The target was a phasin from Desulfoluna, one of a family of proteins known for coating the polymer storage granules of bacteria. Its binding site was almost entirely helical, a surface of aromatic and methionine side chains that also included a run of serine, alanine and threonine and several charged residues.

Target sequence: MNQAFTDMMKGFDVWKSWDMSKNMEMFNTSDAARMGVRFIDFQKSAFNTTFDTMLKMQEQSQKVTTAFMAGNKGIPDSGRAFLDEWQAQLTSNQNEFRKYITDHYDRLIDMLEPKDKK

The starting design, a helical minibinder of 93 residues: SKKIIEMLKLLLELVKILEIVAEMLEIMNKNKDNDKQKEIKKILKMIEDLKEEIEKLIKAVKGGKISPDKVEDKIEPLIDKGQIIQKEIKEVI

Every structure here was predicted, and every binding outcome was inferred from those models rather than measured. The binder met the target mainly through helices 1 and 3. Each design introduced mutations into the best binder so far, called the template.

The first design put methionine in place of Lys3, leucine in place of Met7, isoleucine in place of Met28 and alanine in place of Gln83. On helix 1, Lys3 had hydrogen-bonded to the backbone of target Glu25, Met7 had rested against target Met26, Phe27 and Phe39, and Met28 against target Lys56 and Met57. Gln83, on helix 3, had only grazed the target. The set was predicted to destabilize the complex. Met3 traded the hydrogen bond for contact with target Met26, while Leu7 kept only Phe39 and Ile28 only Met57. Thinner packing at both ends of the helix may have been the cost.

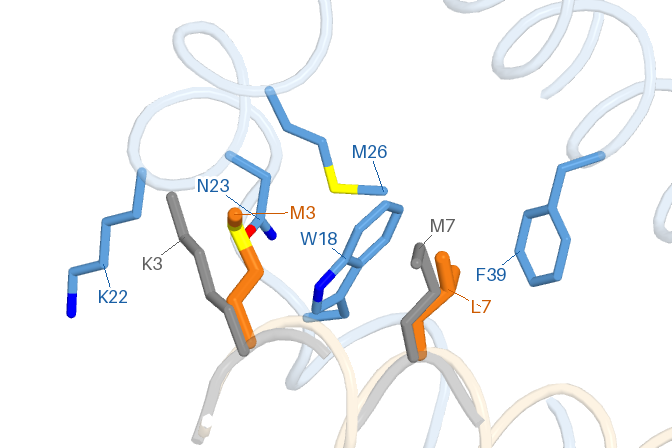
Leucine in place of Met7 and methionine in place of Lys3 near target Met26 and Phe39, with the old binder laid onto the new pose (old side chains gray, new ones orange, target residues blue). Each close-up shows one of several predicted models, with close polar atoms joined by dashes; the text follows the consensus of the predictions, so the two can differ.

Next, helix 1 received phenylalanine in place of Met7, asparagine in place of Leu14, methionine in place of Ile20 and histidine in place of Leu25. Like Met7, Leu14 had lain among aromatics, touching target Trp18, Phe42 and Gln43. Leu25 had touched target Thr53, and Ile20 had no consistent partner. By the model, this design was far less likely to bind, and it could not be placed reliably. A polar asparagine among aromatic rings was a plausible cause, though it was never tested alone.

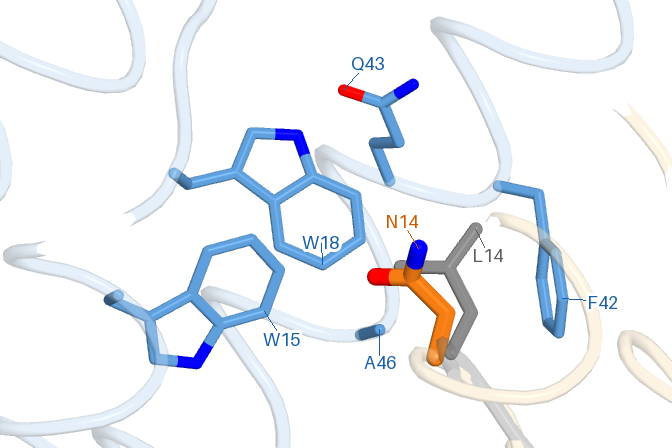
Asparagine in place of Leu14, laid onto the earlier pose beside target Trp18, Phe42 and Gln43.

Aspartate in place of Gly82 changed a helix 3 position that had just brushed target Phe42. The mutation was predicted to be severely damaging, leaving no dependable pose. Glycine probably left room for the ring, where aspartate would have added both bulk and a charge that is costly to bury.

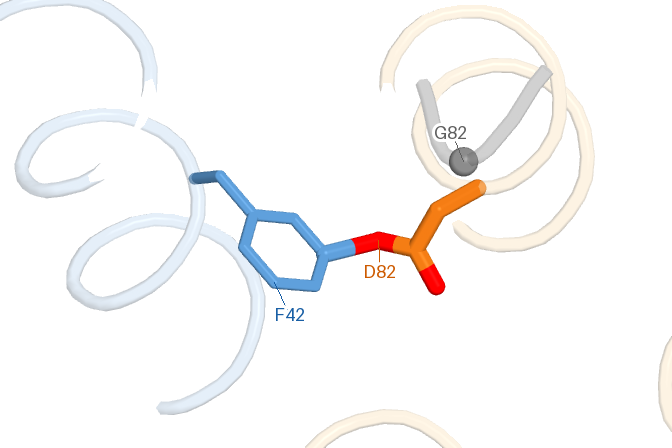
Aspartate in place of Gly82, next to target Phe42.

With methionine in place of Leu25, the helix 1 residue lying against target Thr53, the modelled interaction got weaker. Methionine scarcely reached that threonine, and binder Gln86 lost its hydrogen bond to the backbone of target Ala46, although binder Ile75 gained contact with target Met35. Leucine's branched shape seemed to fit this spot better than a flexible chain.

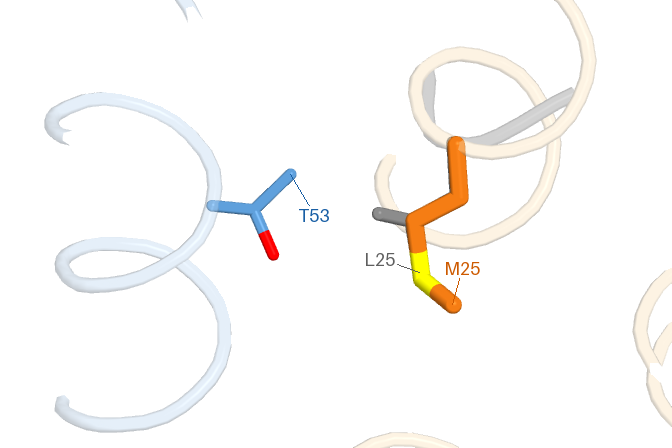
Methionine in place of Leu25, next to target Thr53.

Another design combined methionine in place of Leu11, phenylalanine in place of Leu25, methionine in place of Ile75 and lysine in place of Glu76. Leu11 had contacted target Phe39 and Phe42, and Leu25 target Thr53. On helix 3, Ile75 had skimmed target Met35, and Glu76 had formed salt bridges with target Arg34 and Arg38. Binding was predicted to be much weaker, and no trustworthy arrangement emerged. Reversing the charge opposite the arginines could explain this, but so could disturbed hydrophobic packing.

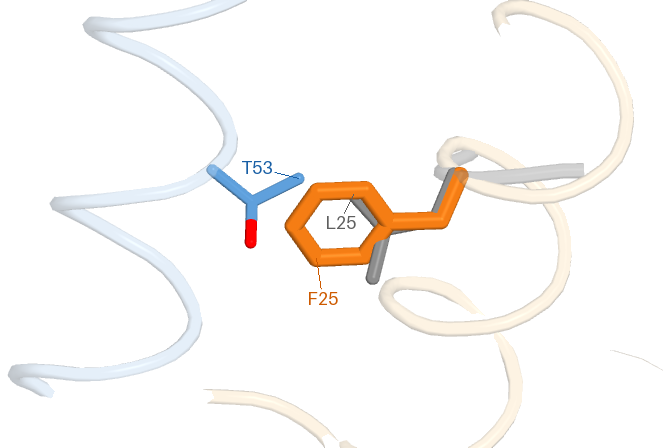
Phenylalanine in place of Leu25, laid onto the earlier pose beside target Thr53.

Leucine in place of Lys3 came with tyrosine in place of Ile17, alanine in place of Glu72 and glutamine in place of Asp80. Lys3 had bonded to the target backbone, Ile17 had met target Val14 and Trp15, Glu72 had lightly touched target Asp31 and Met35, and Asp80 had paired with target Arg38. Together they were predicted to destabilize the complex greatly, and the binder's position became uncertain. Tyrosine may have been too large for its place, though the loss of polar contacts could also have contributed.

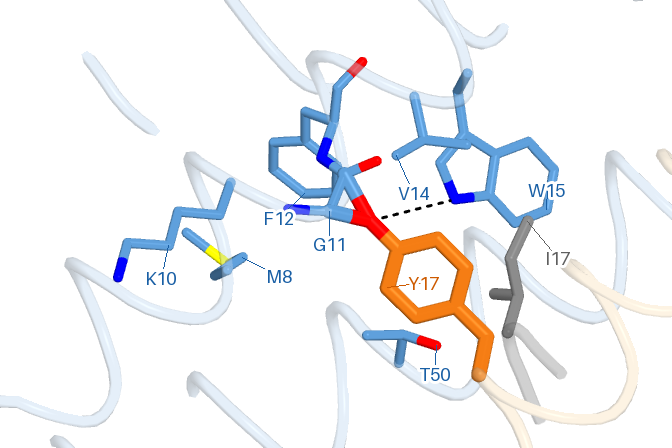
Tyrosine in place of Ile17, near target Gly11, Val14 and Trp15.

Leucine in place of Met7 was then tried alone, facing target Met26, Phe27 and Phe39. This design was predicted to bind more weakly. Leucine touched the same residues, so the contacts did not explain the loss.

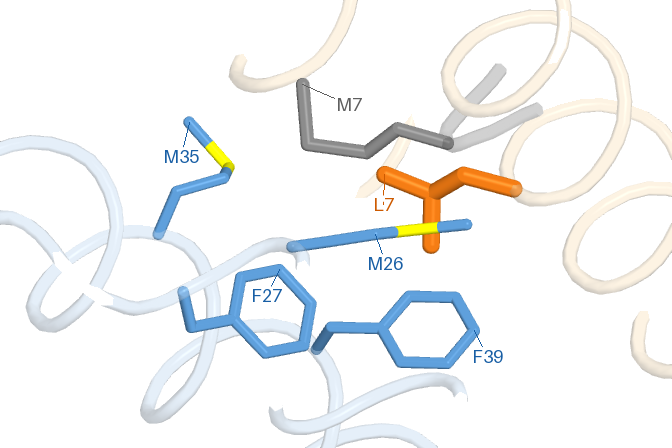
Leucine in place of Met7, among target Met26, Phe27, Met35 and Phe39.

On helix 3, aspartate went in place of Gln86. The glutamine had lain along target Phe42, Ser45 and Ala46, hydrogen-bonding to Thr49 and to the backbone of Phe42 and Ala46. The mutation was predicted to stabilize the complex, and this design became the template. Asp86 hydrogen-bonded to target Ser45 and Thr49, and binder Lys90 gained bonds to the same pair. A short carboxylate accepts hydrogen bonds from hydroxyls well, and it may also have positioned the lysine one turn away.

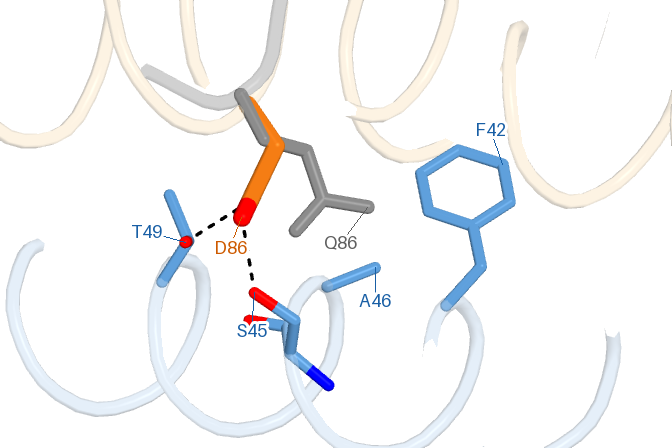
Aspartate in place of Gln86, by target Phe42, Ser45, Ala46 and Thr49.

That template received arginine in place of Met7, phenylalanine in place of Leu10, isoleucine in place of Met28 and lysine in place of Glu52. Here Met7 had touched target Phe27 and Met35, Leu10 target Trp18, Met26 and Phe39, and Met28 target Lys56 and Met57. Glu52, on helix 2, had no regular contact. The combination was predicted to be tolerated, with no gain, and was not kept. Arg7 bonded to the backbone of target Met26 and lay against Phe27 and Phe39, Phe10 added target Asn23 and Gln43, and Ile28 lost target Lys56. Gains and losses may have cancelled.

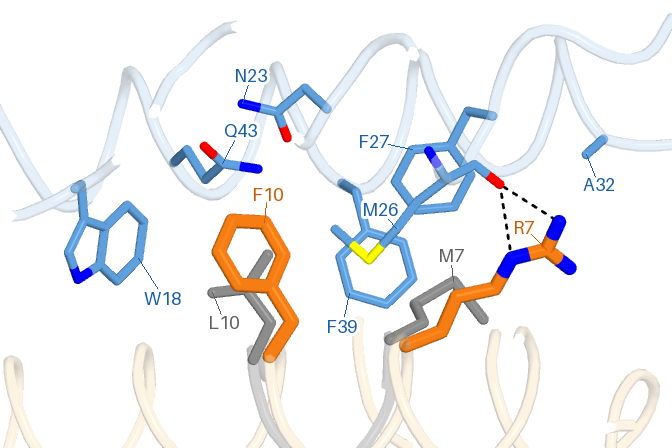
Phenylalanine in place of Leu10 and arginine in place of Met7, near target Trp18, Met26, Phe27 and Phe39.

Glutamine in place of Met24 altered a helix 1 contact with target Met8, Thr53 and Met57. The modelled interaction stayed about as strong, and the template stood. Glutamine lay against target Ala4, Met8 and Met57, suggesting that a polar chain of similar length could serve here.

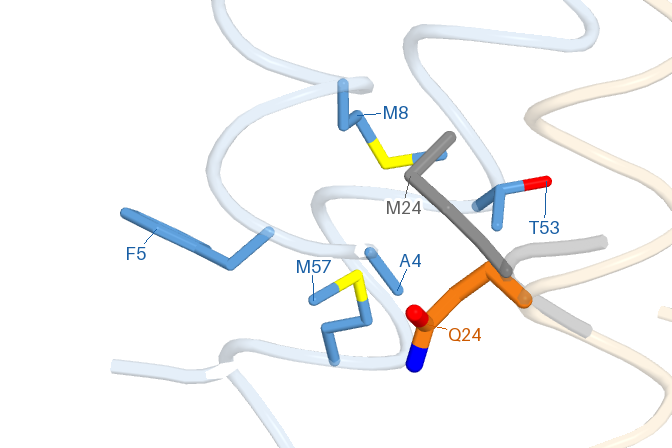
Glutamine in place of Met24, near target Ala4, Met8, Thr53 and Met57.

Arginine in place of Lys90, which had hydrogen-bonded to target Ser45 and Thr49, left predicted binding essentially unchanged and was not carried forward. Arginine kept Thr49 but exchanged the Ser45 bonds for a salt bridge with target Asp52, apparently an even trade.

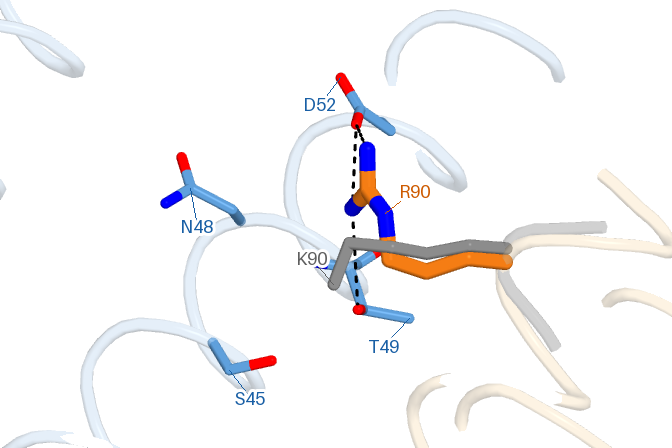
Arginine in place of Lys90, by target Ser45, Thr49 and Asp52.

The following design had phenylalanine in place of Leu10, glutamine in place of Met24, phenylalanine in place of Ile75 and glutamine in place of Lys90. Leu10 had sat against target Trp18, Met26 and Phe39, Met24 against target Met8, Thr53 and Met57, and Ile75 against target Met35, while Lys90 had bonded to target Ser45 and Thr49. The set was predicted to be advantageous, and all four mutations joined Asp86 in the template. Phe10 reached target Val14, Trp18, Phe39 and Gln43, and Phe75 spanned target Met35 and Phe39. Gln24 retained target Met57, and Gln90 a bond to target Thr49. Aromatic packing around Phe39 from both helices may have helped, but no single mutation could be credited.

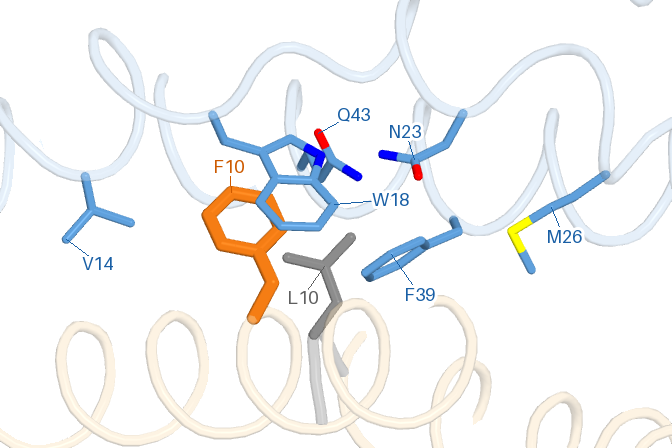
Phenylalanine in place of Leu10, among target Val14, Trp18, Phe39 and Gln43.

Aspartate in place of Glu72 shortened a helix 3 side chain that now rested on target Met35. The model found this design about as likely to bind, so the template stayed. Aspartate preserved both the charge and the contact, which probably made length unimportant.

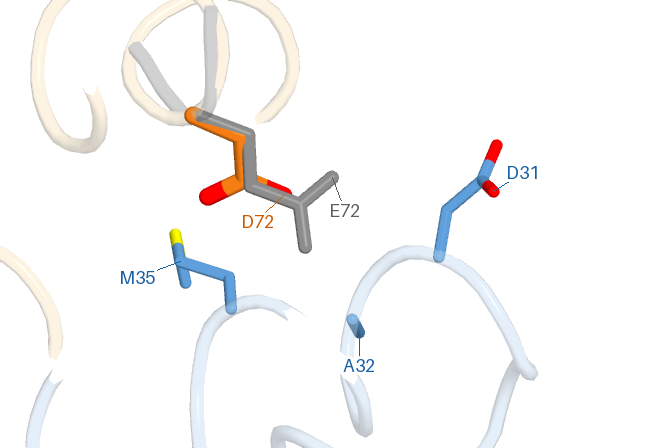
Aspartate in place of Glu72, near target Asp31, Ala32 and Met35.

Leucine in place of Phe10 was combined with threonine in place of Ile17, leucine in place of Lys32 and lysine in place of Ile93. Phe10 had occupied the patch around target Trp18 and Phe39, and Ile17 had contacted target Gly11, Val14 and Trp15. Outside the helices, Lys32 had grazed target Gln60 and Ile93 had leaned on target Lys56. The modelled interaction got weaker. Leu10 exchanged target Gln43 for Trp15, Thr17 shifted to target Met8 and Phe12, Leu32 found no lasting partner, and Lys93 hardly met target Lys56. Altered helix 1 packing or repulsion between the lysines might have been responsible.

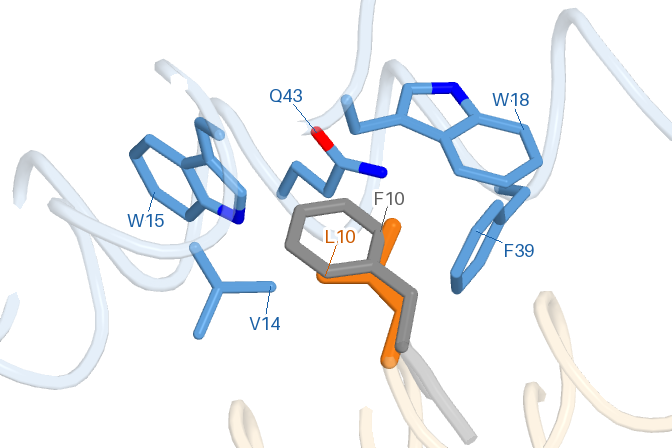
Leucine in place of Phe10, near target Val14, Trp15, Trp18 and Phe39.

Alanine in place of Ile17 trimmed the side chain facing target Gly11, Val14 and Trp15. This design was predicted to bind more tightly and became the template. Alanine touched only Trp15, but binder Glu13 and Leu14 gained target Val14, and binder Ile20 reached target Lys10, while Met7 lost target Phe39. A small residue probably let the helices settle closer. That would also fit the poorer predictions for the designs containing tyrosine or branched threonine here.

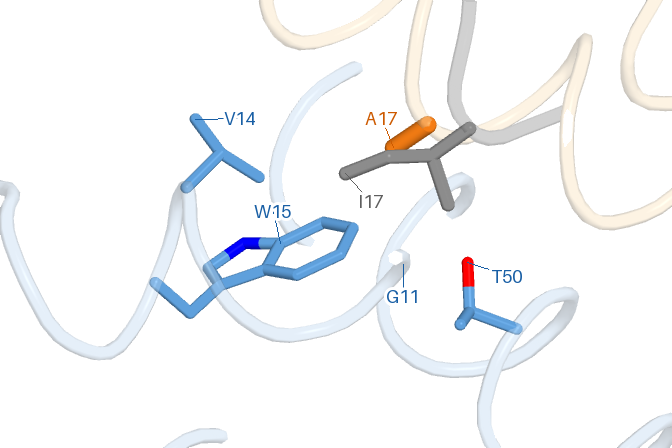
Alanine in place of Ile17, by target Gly11, Val14 and Trp15.

Near the start of helix 1, proline went in place of Lys3, which had bonded to the backbone of target Glu25 and touched Met26. The mutation was predicted to be neutral and was not adopted. Proline lost the bond and only skimmed Met26, so these edge contacts seemed to matter little. Helices also accommodate proline most easily in their first turn.

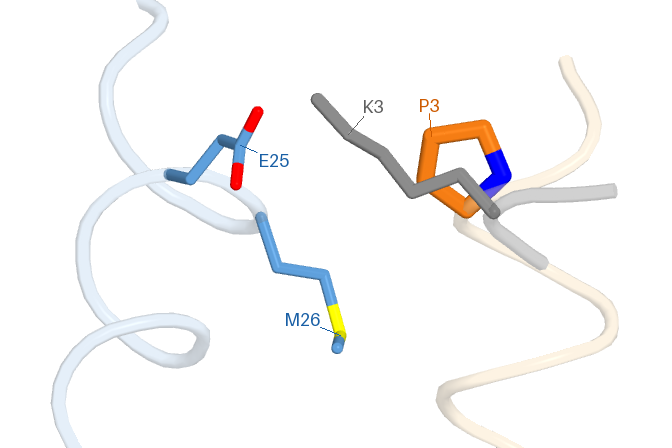
Proline in place of Lys3, beside target Glu25 and Met26.

Leucine in place of Phe10, this time alone, removed the ring lying against target Val14, Trp18, Phe39 and Gln43. Predicted binding hardly moved, and the template kept phenylalanine. Leucine held only Phe39, a loss of contacts that the outcome did not reflect. The ring appeared dispensable in this template.

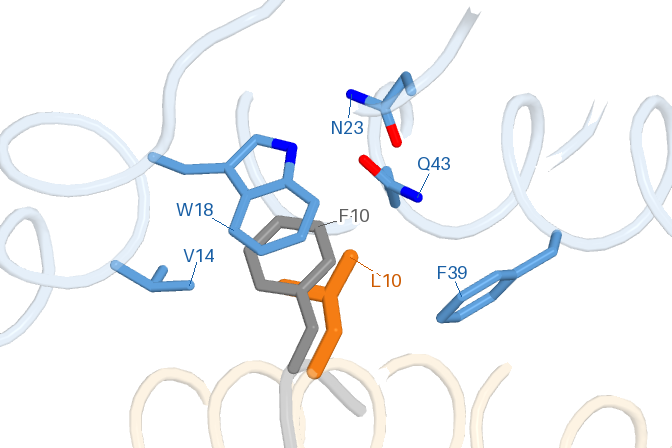
Leucine in place of Phe10, near target Val14, Trp18, Phe39 and Gln43.

Lysine in place of Asp80 reversed a helix 3 charge that had formed a salt bridge with target Arg38. It was predicted to be tolerated, without displacing the template. Lysine lay along the arginine despite their like charges. That packing, or the nearby binder Glu76, may have compensated.

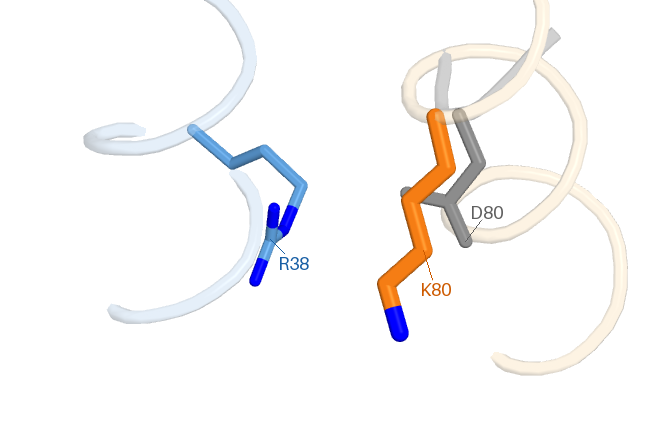
Lysine in place of Asp80, next to target Arg38.

With leucine in place of Phe75, which had covered target Met35 and Phe39, the modelled interaction was much the same, and the template was retained. Leucine touched only Met35, but binder Met7 regained target Phe39, perhaps making up for the missing ring.

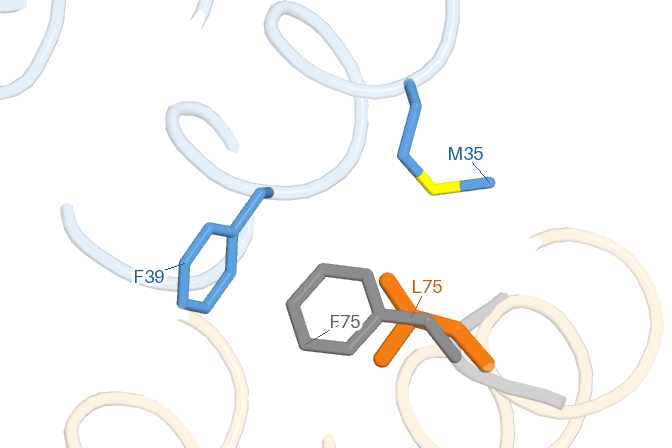
Leucine in place of Phe75, beside target Met35 and Phe39.

The best design overall carried phenylalanine in place of Leu10, alanine in place of Ile17, glutamine in place of Met24, phenylalanine in place of Ile75, aspartate in place of Gln86 and glutamine in place of Lys90. By the model, it was far more likely to bind than the starting design, and its interface was predicted with confidence.

Final sequence: SKKIIEMLKFLLELVKALEIVAEQLEIMNKNKDNDKQKEIKKILKMIEDLKEEIEKLIKAVKGGKISPDKVEDKFEPLIDKGQIIDKEIQEVI

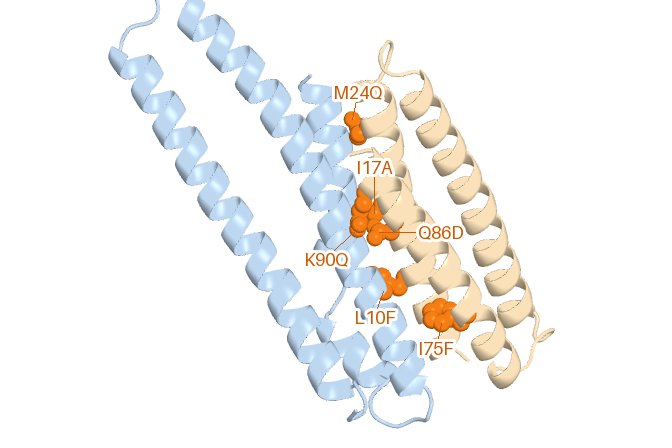
The final complex, with the target pale blue, the binder pale orange and the side chains that differ from the start as orange spheres.

The predictions favored a hydrophobic face on binder helix 1, with Met7, Phe10, Leu11, Leu14 and Leu18 covering the target's aromatic patch, and Val21, Leu25 and Met28 continuing toward target Thr53 and Met57. Shape mattered within that face: methionine was preferred to leucine at position 7, leucine to methionine at 25, and alanine to isoleucine at 17. On helix 3, the models favored glycine at 82 beside target Phe42 and aspartate at 86 facing the hydroxyls of target Ser45 and Thr49, accompanied by a hydrogen-bonding residue at 90.

There was latitude at binder positions 3, 24, 72 and 80, and either 10 or 75 could take leucine instead of phenylalanine. The clearest mutation to avoid was aspartate at 82. With less certainty, because they appeared only in combinations, the predictions also argued against a polar residue at 14, a large ring at 17 or 25, and a positive charge at 76 opposite target Arg38.